Student: The target is peptidoglycan-associated protein, with this sequence: MGETKIPSETIGTAAGIGETISEGRTSDPMHPIYFDFDRFNIRDDMKPVMEDNALFLLNYPEFRIEIQGNCDERGTNEYNLALGERRAKAAKAYLVNLGVNPDRIDTVSFGEERPLAPEHNEEAWAKNRRDDFVIIK

The starting design is a 91-residue minibinder: DEIEEIFKEIINVLEFLNKRLEDSPTNKMNPAQITFWARIIDREAQKAQKAAAQGDLKGITEVRKEVNKLKKIFKKIMKENKKKADDDDDD

How does it sit on the target?

Tutor: The structures and binding changes we discuss are all computed by a model, not measured. The binder's second helix lays Phe36 and Ile40 on a hydrophobic patch around target Leu55, while its Arg39 and Arg43 form salt bridges with target Glu51 and Asp52. Binder Asn30 and Gln33 hydrogen-bond to target Asn97. From the binder's third helix, Lys69, Leu70 and Ile73 rest on the surface formed by target Leu55, Leu58 and Asn59.

Student: Does K47L+L70S+I73S strengthen the binder's hold on the target?

Tutor: Yes, predicted binding strengthens, and this candidate becomes the parent sequence, the basis for further substitutions and comparisons. Binder Ser70 trades leucine's packing on target Leu55 for a hydrogen bond to target Asn59. Binder Ser73 still touches target Leu58, as isoleucine does, and adds hydrogen bonds to its backbone and to Asn59. Small hydroxyl groups plausibly suit this polar edge of the patch. However, the pose also shifts, and no substitution is tested alone, including K47L, which has no steady target contact.

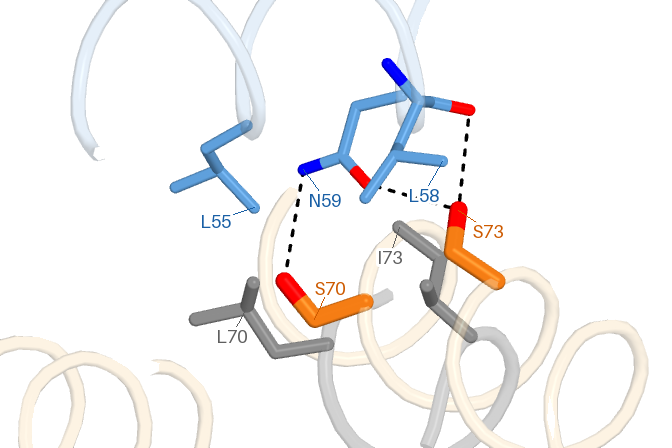
L70S and I73S beside target Leu55, Leu58 and Asn59, with old side chains gray, new ones orange and target residues blue. In every panel, a dashed line is a polar contact in that particular model; some don't hold up in repeat predictions, and the text doesn't count them.

Student: If Q33T+K69L+S70K were adopted, would it be worth keeping?

Tutor: No, predicted binding declines sharply. In the parent sequence, Gln33 engages target Asn97 and Leu98, Lys69 meets target Asn59 and Tyr60, and Ser70 bonds to that same Asn59. The candidate has no reliable pose, so disruption of these mostly polar contacts is only an inference.

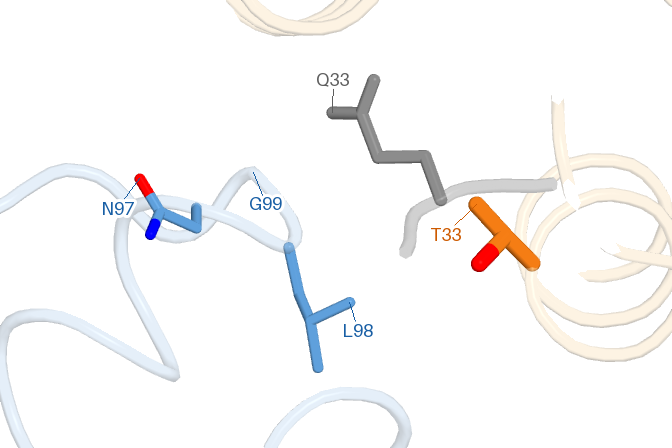
Q33T with target Asn97, Leu98 and Gly99.

Student: Is R39K+K69Y+I77F predicted to strengthen or weaken binding?

Tutor: To weaken it greatly. It alters binder Arg39, which pairs with target Glu51, and puts aromatic rings where binder Lys69 meets target Asn59 and Tyr60 and binder Ile77 meets target Leu58 and Gly99. Crowding is possible, but the model cannot place this candidate with confidence.

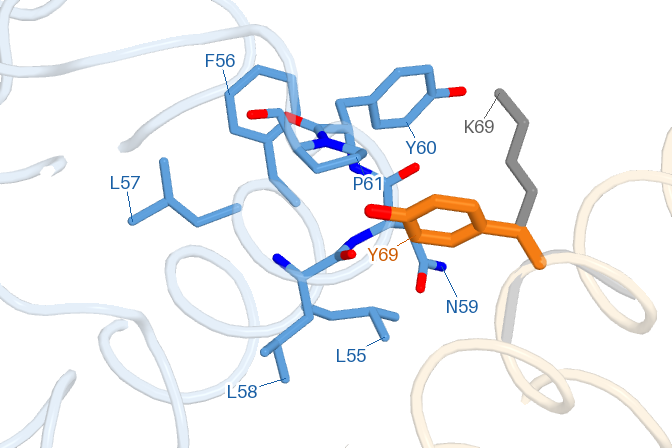
K69Y, laid onto the parent sequence's pose, beside the target stretch from Leu55 to Pro61.

Student: Is binding diminished with R43A+E66M+S70D?

Tutor: Yes, heavily, in the prediction. The parent sequence uses Arg43 for a salt bridge to target Asp52, and Glu66 and Ser70 for hydrogen bonds to target Tyr60 and Asn59. Alanine and methionine cannot replace those polar groups, and aspartate brings a charge where serine is neutral. No dependable pose emerges to show which matters.

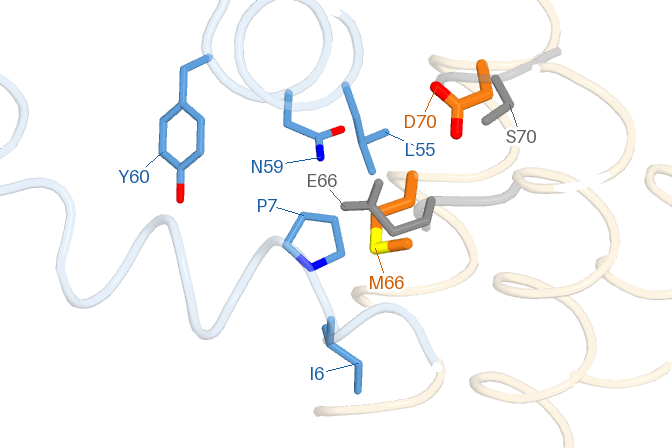
E66M and S70D with target residues including Leu55, Asn59 and Tyr60.

Student: Does S73Y strengthen the hold?

Tutor: No, modelled binding gets much weaker. Binder Tyr73 keeps serine's contacts with target Leu58 but loses the hydrogen bond to target Asn59. The pose shifts, and binder Asn30 loses its bond to the backbone of target Asn97. The ring probably needs more room than this position offers.

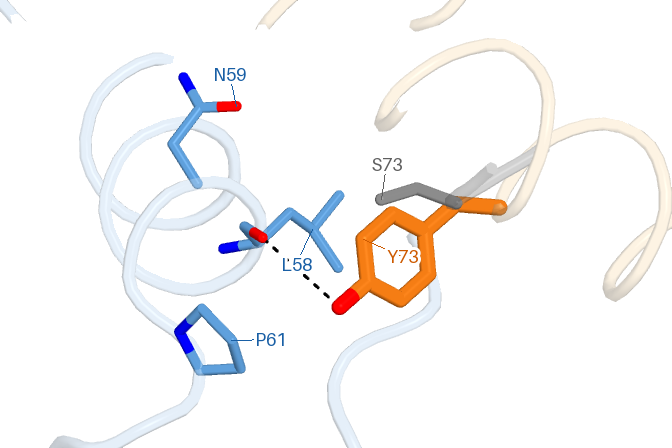
S73Y with target Leu58, Asn59 and Pro61.

Student: Would W37L+R39D+I40W be worth keeping?

Tutor: No, computed binding falls steeply. Binder Trp37 and Ile40 both lie against target Leu55, and these substitutions reshape that contact. Binder Asp39 would also face target Glu51 with a like charge in place of a salt bridge. Either could hurt, though the candidate's placement is too uncertain to tell.

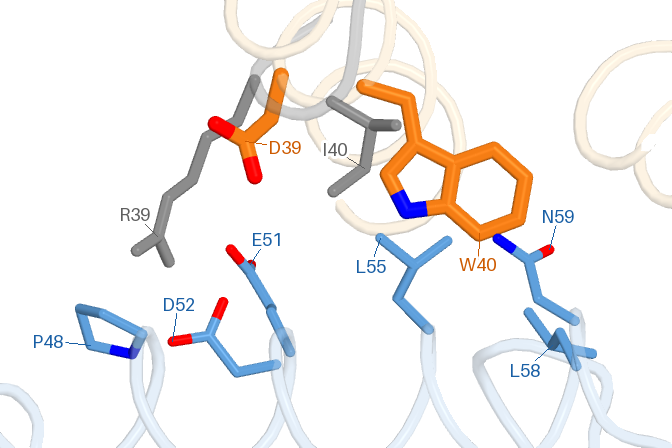
R39D and I40W, laid onto the parent sequence's pose, near target Glu51, Asp52 and Leu55.

Student: Is F36I expected to strengthen or weaken binding?

Tutor: It is expected to weaken it severely. Binder Phe36 nestles among target Glu51, Ala54, Leu55, Leu58 and Leu98, whereas isoleucine yields no trustworthy pose. Isoleucine is hydrophobic too, but it is shorter and branches next to the backbone, so its shape may fit poorly.

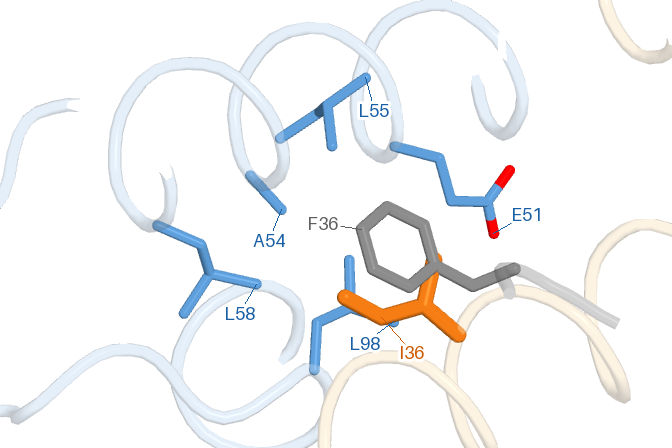
F36I among target Glu51, Ala54, Leu55, Leu58 and Leu98.

Student: Is binding diminished with F36D?

Tutor: Yes, predicted binding is greatly diminished, again without a reliable pose. Aspartate gives up the ring's packing and would put a negative charge among the target's leucines, next to its Glu51. Burying that charge is likely to be costly.

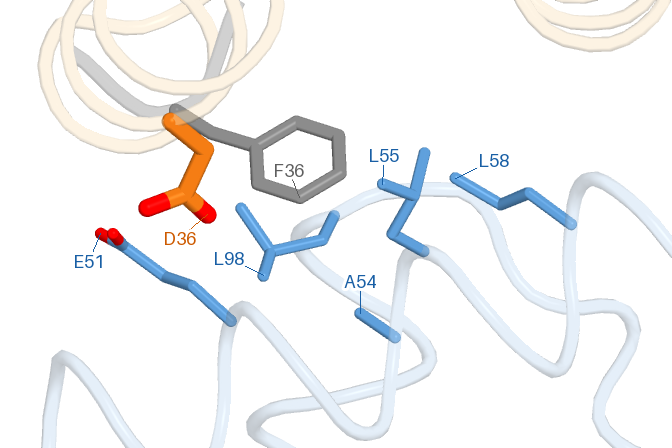
F36D, laid onto the parent sequence's pose, among target Glu51, Leu55, Leu58 and Leu98.

Student: Does F36M strengthen the hold?

Tutor: Yes, it strengthens predicted binding and joins the parent sequence. Binder Met36 keeps the contacts with target Glu51 and Leu98 but not those with Ala54, Leu55 and Leu58. Elsewhere, binder Gln33 gains a hydrogen bond to the backbone of target Leu98, while binder Lys69 loses its bond to target Tyr60. The contacts alone do not explain the gain; perhaps a flexible, unbranched chain settles in more easily.

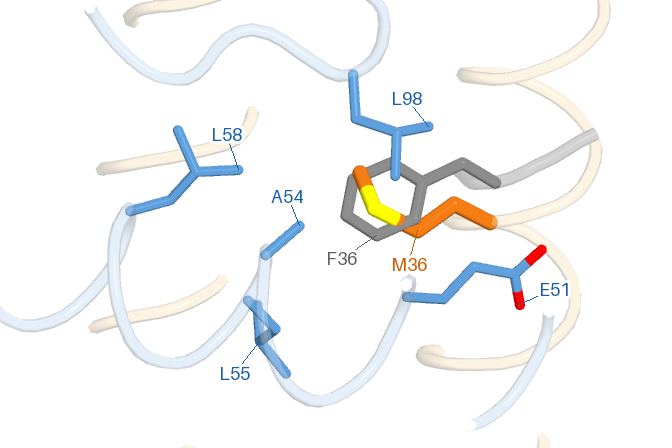
F36M among target Glu51, Ala54, Leu55, Leu58 and Leu98.

Student: If P25K were adopted, would it be worth keeping?

Tutor: Yes, computed binding improves, so it is carried forward. Neither proline nor lysine at this binder loop position touches the target steadily, so contacts offer no explanation. A change in loop flexibility or overall charge might contribute.

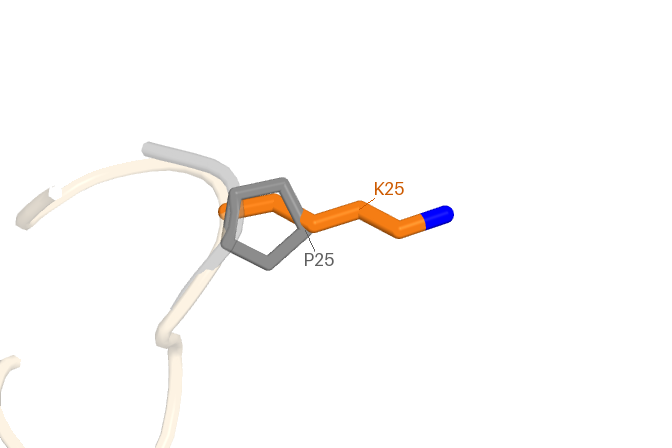
P25K, with no target residue close enough to be drawn.

Student: Is W37L predicted to strengthen or weaken binding?

Tutor: To weaken it substantially. Trp37, on the binder's second helix, leans on target Leu55, while leucine makes no lasting contact. The smaller side chain probably lacks the ring's reach and broad surface.

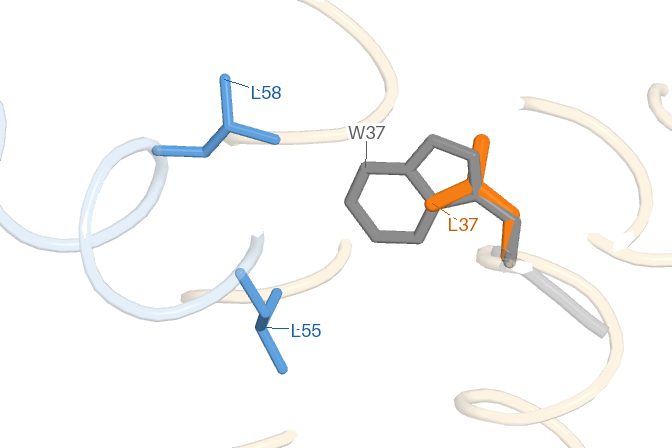
W37L beside target Leu55 and Leu58.

Student: Is binding diminished with E66M alone?

Tutor: No, predicted binding is about the same, and the parent sequence stays as it is. Binder Glu66 now hydrogen-bonds to target Asn59, and methionine has no steady contact, so that bond seems dispensable. This hints that the drop with R43A+E66M+S70D involves the other substitutions, although the parent sequence differs.

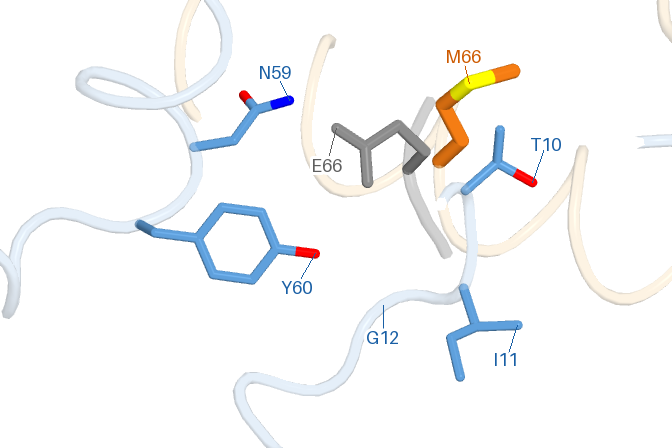
E66M with target residues including Ile11, Asn59 and Tyr60.

Student: Does N27K+I34Y+G59N strengthen the hold?

Tutor: No, modelled binding stays roughly where it is, and the candidate is set aside. These binder positions lie in a loop, the second helix and the third helix, respectively. None engages the target consistently before or after, which fits the lack of change.

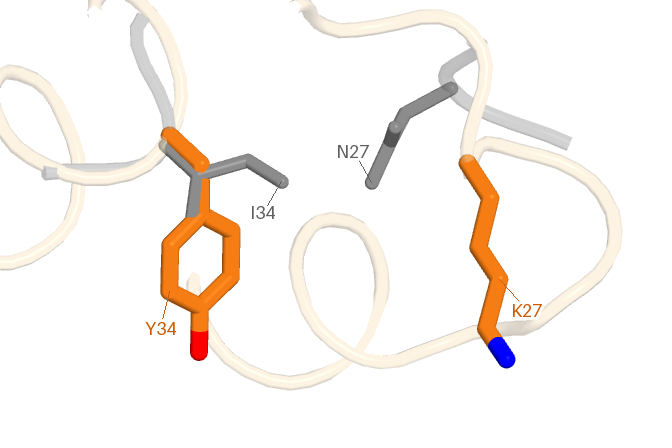
N27K and I34Y, with the old binder laid onto the new pose and no target residue near enough to draw.

Student: Would M36L be worth keeping?

Tutor: No, predicted binding drops a long way. Binder Leu36 touches target Glu51 and Leu98 just as methionine does, though binder Arg39 loses its packing against target Pro48. That hardly accounts for so large a drop. Together with F36I, it suggests that branched aliphatic side chains fit this spot poorly.

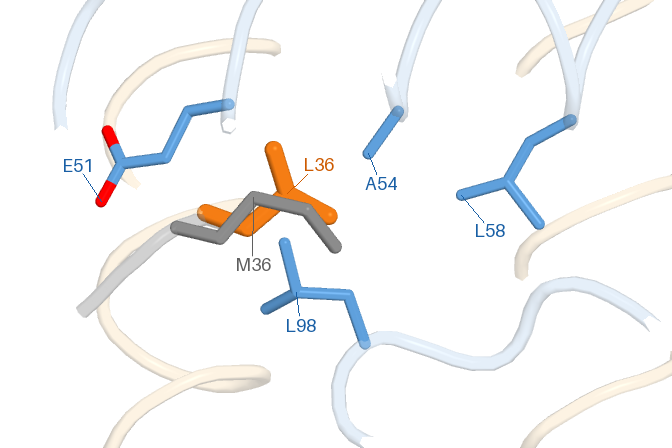
M36L among target Glu51, Ala54, Leu58 and Leu98.

Student: Is N30Q expected to strengthen or weaken binding?

Tutor: It is expected to weaken it. From a binder loop, Asn30 hydrogen-bonds to both the backbone and side chain of target Asn97, while glutamine holds no steady contact. The amide group is the same, so the extra methylene probably carries it out of position.

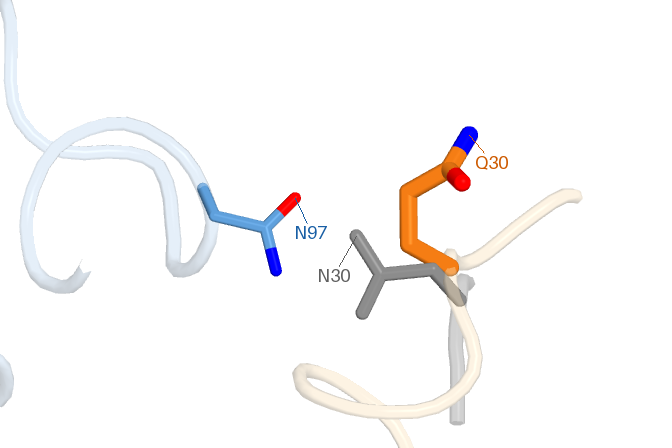
N30Q beside target Asn97.

Student: Is binding diminished with I40P?

Tutor: Yes, the model predicts a large loss. Binder Pro40 still touches target Leu55, as isoleucine does. Binder Met36 gains contact with target Leu55 and Leu58, while binder Glu66 loses its bond to target Asn59. These changes explain little. Proline lacks the backbone hydrogen that helical bonding needs, so it may destabilize the second helix.

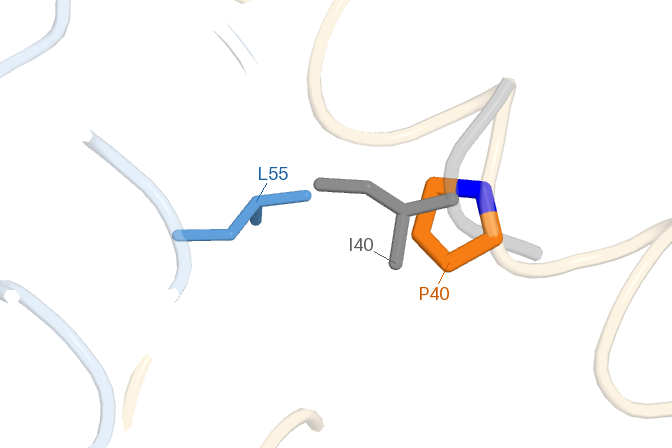
I40P beside target Leu55.

Student: Does S70A strengthen the hold?

Tutor: No, computed binding gets far weaker. Binder Ser70 hydrogen-bonds to target Asn59, which alanine only grazes. Since the substitution removes just the hydroxyl group, it points strongly to that bond being important.

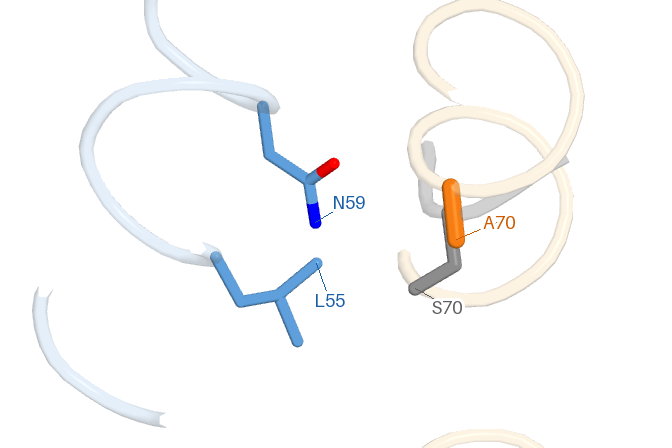
S70A beside target Leu55 and Asn59.

Student: If W37F+I40T+D90N were adopted, would it be worth keeping?

Tutor: Not especially; predicted binding barely changes, so it is not carried forward. Binder Phe37 only brushes target Leu55, binder Thr40 preserves isoleucine's contact with it, and binder position 90 has no steady contact either way. Binder Met36 gains packing on target Leu58. That gain, or retaining an aromatic ring, may explain the contrast with W37L, but the effects cannot be separated.

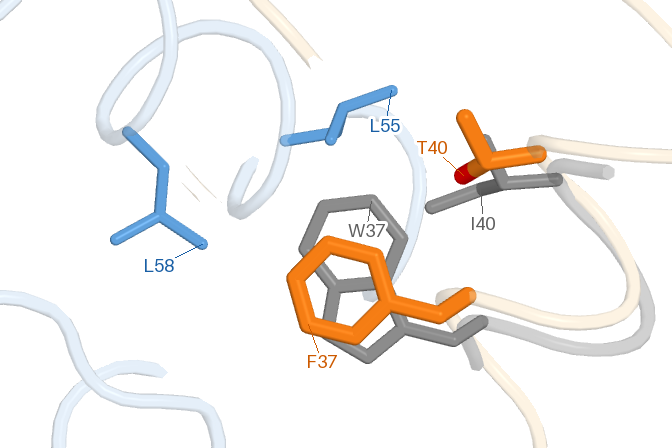
W37F and I40T beside target Leu55 and Leu58.

Student: Which design comes out best overall?

Tutor: The one carrying P25K+F36M+K47L+L70S+I73S: DEIEEIFKEIINVLEFLNKRLEDSKTNKMNPAQITMWARIIDREAQLAQKAAAQGDLKGITEVRKEVNKSKKSFKKIMKENKKKADDDDDD

It is predicted to bind far better than the starting design, and its interface is modelled with confidence.

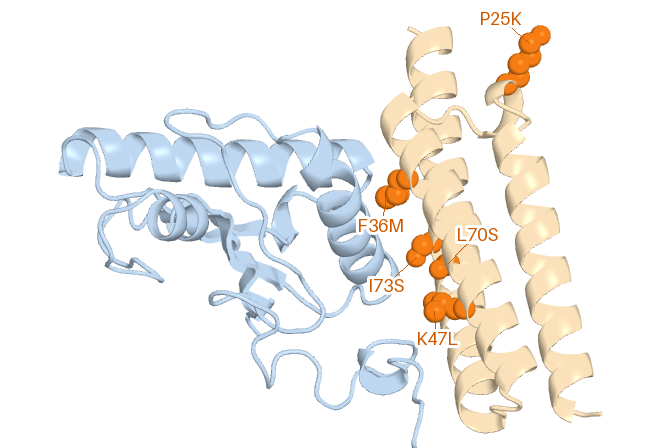
The final complex, with the target pale blue, the binder pale orange and side chains that differ from the start as orange spheres.

Student: What does this target want from a binder?

Tutor: The predictions favor well-shaped packing on the target's Leu55, Leu58 and Leu98. At binder position 36, methionine does best, ahead of phenylalanine. Binder position 37 appears to prefer an aromatic ring, with binder Ile40 and Ile77 adding to the packing.

Around that patch, they favor short polar side chains: binder Ser70 and Ser73 for target Asn59 and the backbone of Leu58, and binder Asn30 for target Asn97. Binder Arg39 pairs with target Glu51 and Asp52 in the final design, though it is never changed alone. Lysine is also preferred to proline at binder position 25, without any steady contact.

Within the binder, the predictions argue against isoleucine, leucine or aspartate at 36, leucine at 37, proline at 40, a longer amide at 30, losing the hydroxyl at 70, and a bulky ring at 73.